# Fitting a minibinder to a DUF6922 domain

An arginine stood out in the binding site of this bacterial DUF6922 domain-containing protein, its long, charged side chain flanked by small alanines. Elsewhere the site offered a hydrophobic patch of leucines and phenylalanine, along with several lysines. The binder was a helical miniprotein of 85 residues. All structures and binding effects described here were computed, and none was measured.

Target sequence: MTFPPAVRACLWSYAVSALDIERDRTLIITNVLNYGTKEATKWLFSQYSARQIAAVVQKPLPGRWDKKSLALWALLFGVTPELRGRFSDAYALRSIG

Starting binder: EEEEEEEKEERELKEMLKQKSDEELFDILEIMIFIARKYGEYVEPFKDFYKEVKRRLSYSIIVRAVRYFRKFIRKVLEKEEKEEQ

Each variant was made from, and compared with, the best design up to that point, called the parent sequence.

## Helix 4 and the edges of the leucine patch

The first replacement, F69K, removed a ring in binder helix 4 that had packed against target L76. Carrying it, the binder was predicted to attach far less firmly. No reliable pose emerged, so the lysine's contacts were unknown. A charge was probably a poor substitute for a ring covering a leucine.

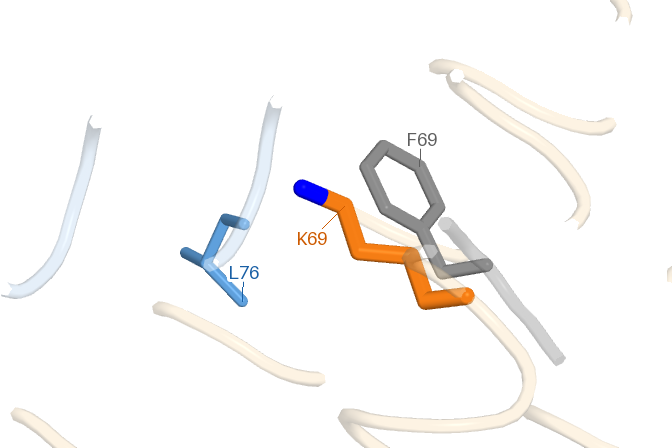
F69K beside target L76, with the old side chain in gray, the new one in orange and target residues in blue. In every panel, a dashed line is a polar contact in that particular model; the discussion ignores those that don't recur across predictions.

Farther along helix 4, E81A removed a glutamate that only grazed target R51. The predicted result was no net effect on binding. Alanine grazed R51 too, although binder E80 lost its hydrogen bond to the target A50 backbone. The glutamate had apparently contributed little.

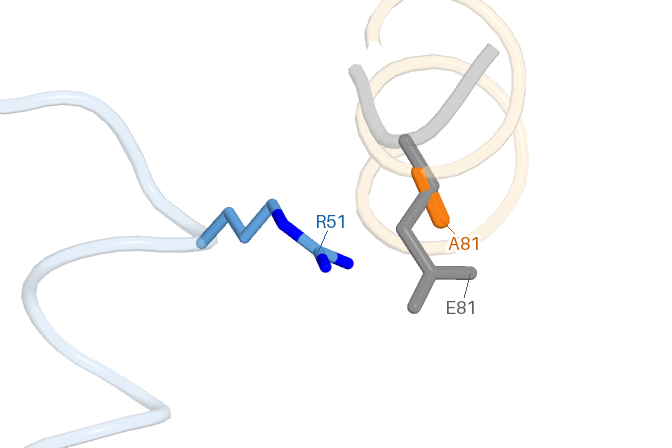
E81A near target R51.

In F34Y/R70L/E81F, binder F34 had rested on target K42, R70 had packed on target L75 and L76 while hydrogen-bonding to the L75 backbone, and E81 had brushed R51. The combination was a large predicted loss for binding. Y34 touched K42 and F45, F81 packed on R51, and L70 kept only L76. The E80 bond to A50 also disappeared. Losing hold of L75 may have hurt, but no single replacement could be blamed.

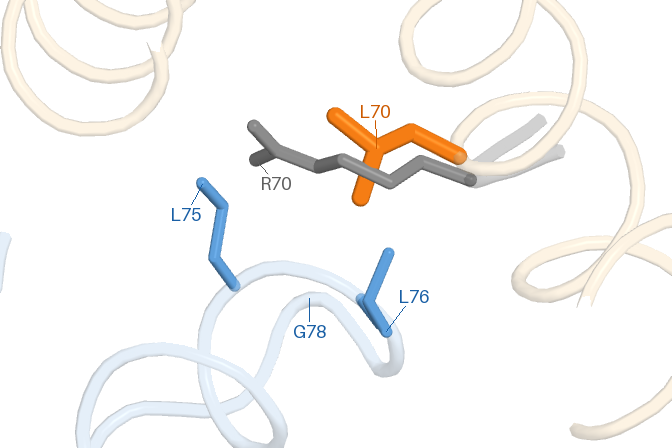
R70L with target L75, L76 and G78.

Q19M/V66I/R70A changed the same arginine, along with binder Q19, which skimmed target K68, and V66, which lay against target L76. This variant kept roughly the same predicted affinity. M19 packed on K68 and I66 reached both L75 and L76, while A70 made only glancing contacts. The arginine was thus dispensable in this setting, perhaps because the added packing compensated.

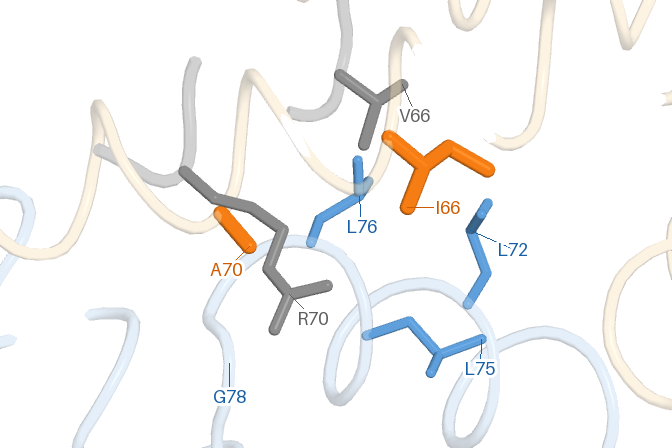
R70A and V66I with target L72, L75, L76 and G78.

K20Y replaced a binder loop lysine that scarcely reached target L72. The modelled interface was plausibly as stable as before. The tyrosine packed on target K68 and L72 and hydrogen-bonded to the K68 backbone. Binder Q19 and E24 also gained polar contacts with K68, and M32 reached L76, but M16 left L72. The contacts did not explain why these additions brought no clear benefit.

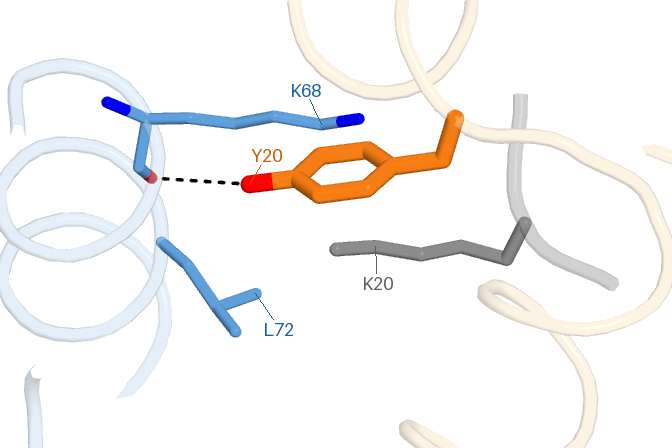
K20Y with target K68 and L72.

## Around target A50 and L75

Y39V, in binder helix 2, removed a tyrosine that packed on target A50 and hydrogen-bonded to its backbone. The variant's predicted engagement with the target faded. Valine made no lasting contact, and binder K38 stopped packing on target F45. Short and without a hydroxyl, valine presumably could neither span the gap nor supply the bond.

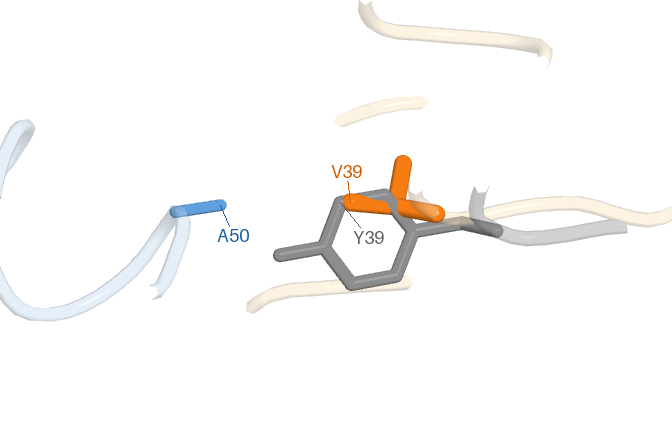
Y39V near target A50, with the old binder laid onto the new pose.

R70Y changed only the binder arginine that lay across target L75 and L76 and bonded to the L75 backbone. With this replacement, the binder was expected to attach less firmly. Tyrosine gave up those contacts and settled against target G78. Since alanine had been tolerated alongside other replacements, the trouble may have been a rigid ring that fitted poorly, with no added packing to compensate.

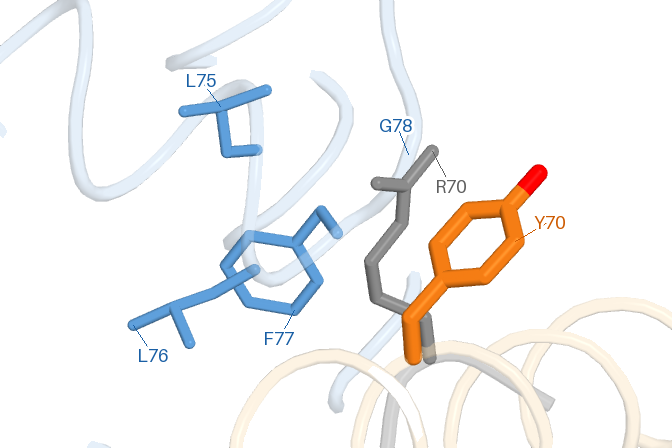
R70Y with target L75, L76, F77 and G78.

Next, the binder was changed by L77M, at a helix 4 leucine nestled against target A50, R51 and A54. What followed was a predicted enhancement of binding. Methionine kept all three partners and also reached target F77, while binder I73 took over from Y39 in packing on A50. The longer, unbranched chain probably threaded past the small alanines to a ring that leucine had not reached. This variant became the parent sequence.

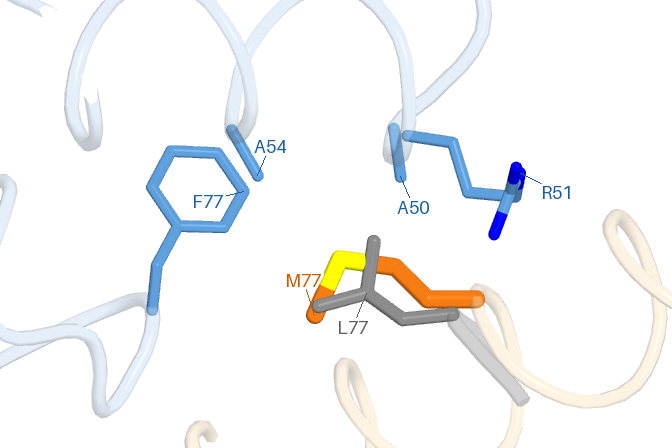
L77M with target A50, R51, A54 and F77.

K20Y/F26L/R70K came next. In the new parent sequence, binder K20 packed on target L72, F26 had no regular partner, and R70 lay against L75, L76 and G78, still bonded to the L75 backbone. The set was a predicted gain for binding, and all three replacements were carried forward. Y20 again packed on K68 and L72 and bonded to the K68 backbone, L26 stayed clear of the target, and K70 covered both leucines without the hydrogen bond. Binder Q19 gained a bond to K68, and E30 a salt bridge to target K42. Credit could not be divided, especially as K20Y alone had been neutral earlier.

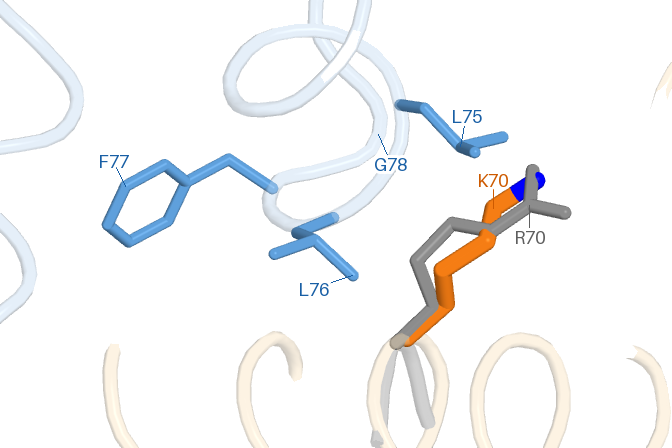
R70K with target L75, L76, F77 and G78.

## Helix 2 and the charged borders

I31R placed a charge where binder I31 had packed against target K38 and T41. This variant lost predicted affinity. The pose shifted, and arginine found no stable partner. Binder D27 lost its salt bridge to target K38, and Y20 came off L72. A long cation probably suited this snug spot beside a lysine less well than a compact hydrocarbon did.

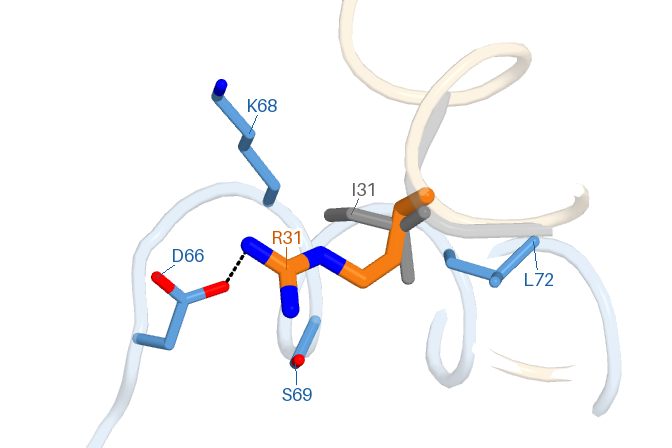
I31R with target D66, K68, S69 and L72, the old binder laid onto the new pose.

One helical turn away, I35V shortened a binder side chain resting on target F45. The predicted interface appeared about as stable as before. Valine still met the ring, and binder K38 packed against it again, so the missing methylene seemed unimportant. The parent sequence was retained.

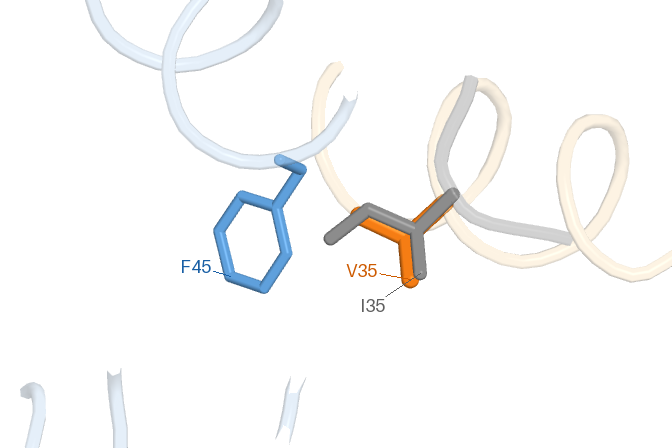
I35V against target F45.

E81A was then tried again, now that binder E81 packed on target R51 and formed a salt bridge with it. Computed engagement remained steady. Alanine kept the packing without the charge pair. Exposed salt bridges often add little, because water solvates the separated charges well, and that may have applied here.

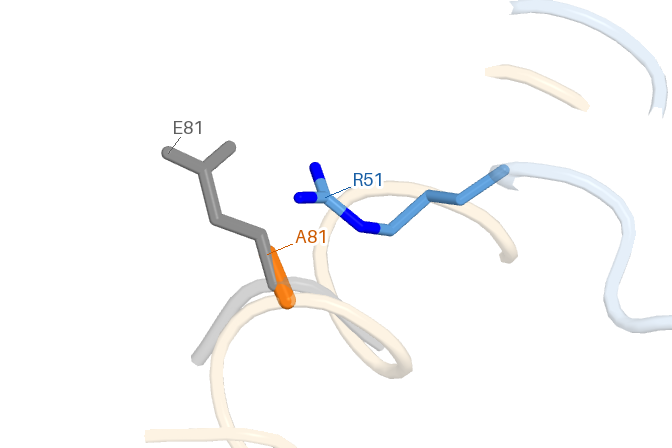
E81A beside target R51.

M16I/I31E/E80A touched three separate regions. Binder M16 had covered target A71, L72 and L75, and I31 had met target K38 and T41. E80 had lain along S49, A50 and R51, bonding to the backbone of the last two. Carrying these replacements, the binder was predicted to attach much less firmly. It adopted a different pose, in which I16 retained only L75 and A80 lay against K42. E31 sat among target K68, S69 and L72, bonded to S69 but close to the like-charged D66. Disturbing several supports at once probably undid the original fit.

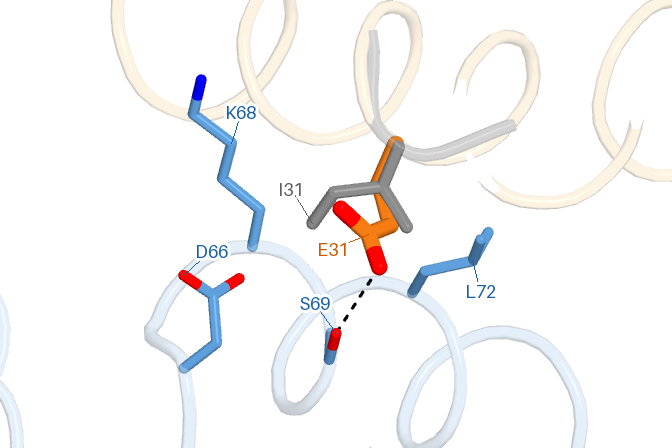
I31E with target D66, K68, S69 and L72, the old binder laid onto the new pose.

In E30Q/F34Y/K70R, binder E30 had formed salt bridges with target K38 and K42, F34 had packed on K42, and K70 had covered L75 and L76. The predicted consequence was impaired binding. Q30 kept packing and a hydrogen bond with target K38, while Y34 touched both lysines. R70 regained the L75 backbone bond but packed on G78 instead of the leucines. Other contacts rearranged, with binder M16 leaving A71 and L72. The lost charge pairs and the altered packing were both possible causes.

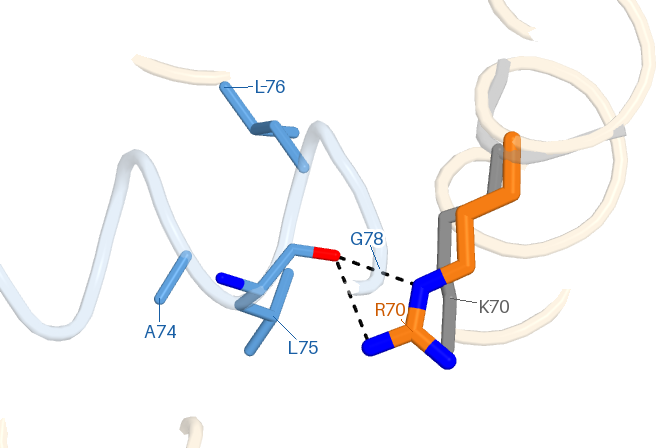
K70R with target A74, L75, L76 and G78.

E24A/D27N/E80R removed three acidic binder residues. E24 had only brushed target K68, D27 had formed a salt bridge with target K38, and E80 had bonded to the backbone at A50 and R51. Together the replacements were a predicted loss for binding. A24 had no partner, N27 kept only packing, and R80 hardly touched R51. Arginine could not stand in for a carboxylate as an acceptor of backbone hydrogen bonds, and the added positive charge probably suited this basic surface poorly, though neither effect was isolated.

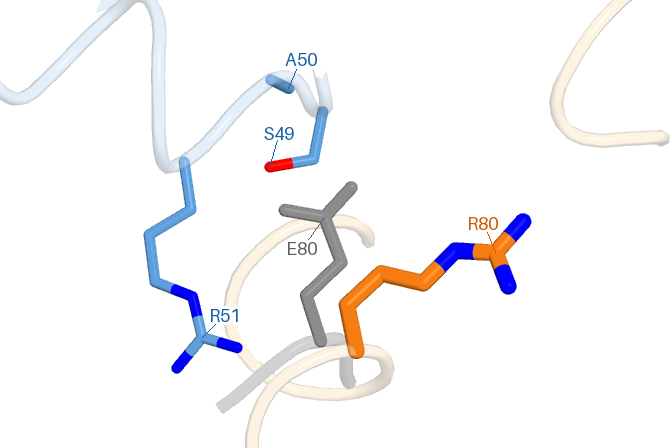
E80R with target S49, A50 and R51.

In Q19R/E30G/K38Q, binder Q19 had packed on target K68 with a backbone hydrogen bond, E30 had paired with target K38 and K42, and binder K38 had bonded to the target F45 backbone. The variant's predicted affinity fell sharply. R19 kept only the backbone bond, G30 lost both salt bridges, and Q38 bonded to the K42 backbone instead. Binder Y39 also lost its bond to A50. These losses may have compounded, and glycine may have loosened helix 2.

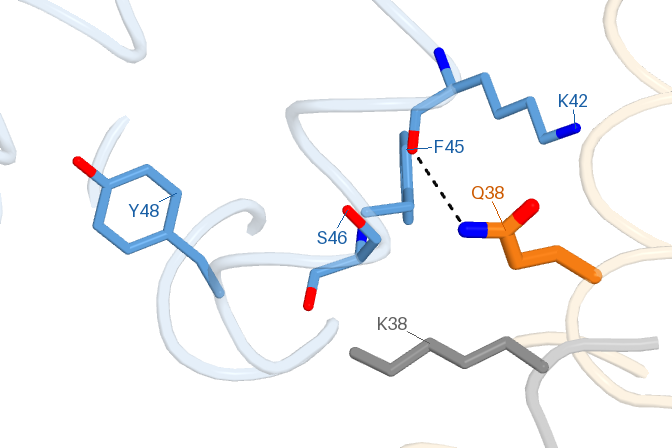
Binder K38Q with target K42, F45, S46 and Y48.

I28L moved the branch point of a binder side chain that packed on target L72. The modelled interface was plausibly about as stable as that of the parent sequence, which was kept. Leucine only skimmed L72 and L76, and binder E30 lost its salt bridge to K42. Neither the close packing nor that bridge seemed essential.

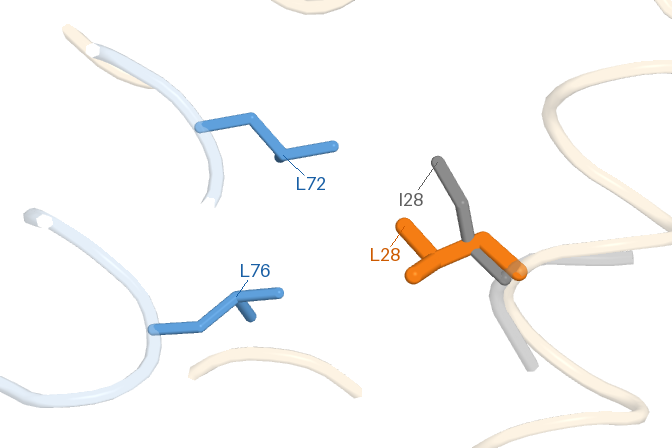
I28L with target L72 and L76.

F34Y, on its own, added a hydroxyl to the binder ring resting on target K42. Predicted engagement was essentially unchanged, and the replacement was not kept. Tyrosine packed on the same lysine, and binder K38 gained packing on F45. Either ring appeared to suit the lysine's hydrocarbon stem, suggesting that the earlier losses involving F34Y owed more to the accompanying replacements.

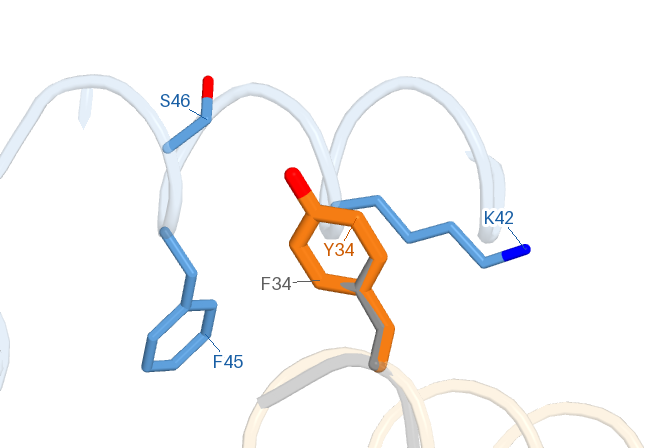
F34Y with target K42, F45 and S46.

## The interface as a whole

The best design carried K20Y/F26L/R70K/L77M. It was predicted to bind far better than the starting binder, and its interface was modelled with confidence.

Final binder: EEEEEEEKEERELKEMLKQYSDEELLDILEIMIFIARKYGEYVEPFKDFYKEVKRRLSYSIIVRAVRYFKKFIRKVMEKEEKEEQ

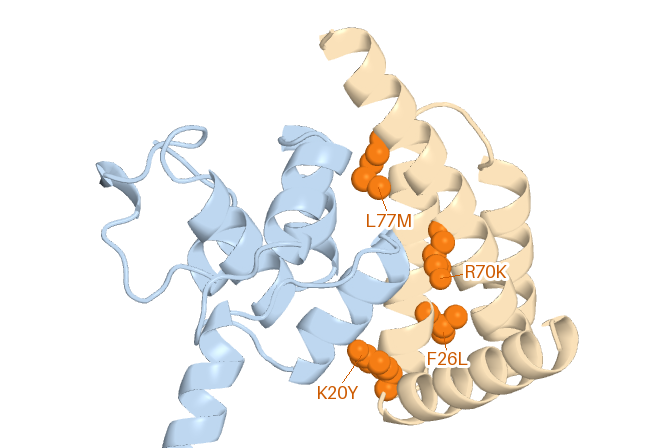
The final complex, with the target in pale blue, the binder in pale orange and the side chains that differ from the start as orange spheres.

The predictions favored hydrophobic cover for target L72, L75 and L76, supplied by binder L13, M16, I28, V66 and F69, with Y20 and a flexible K70 at the margins. They favored methionine at binder position 77 to reach target F77, and a nonpolar residue such as I31 against target K38 and T41. Around this packing, they favored Y39 and probably E80 for bonding to the backbone at target A50 and R51. Less certainly, they supported acidic D27 and E30 facing target K38 and K42, and binder K38 at the F45 backbone.

Binder positions 28, 34 and 35 tolerated conservative replacements, and position 81 did not need its charge. The models argued against a positive charge at binder positions 31 or 69, valine at 39, tyrosine at 70, and removing several polar contacts at once.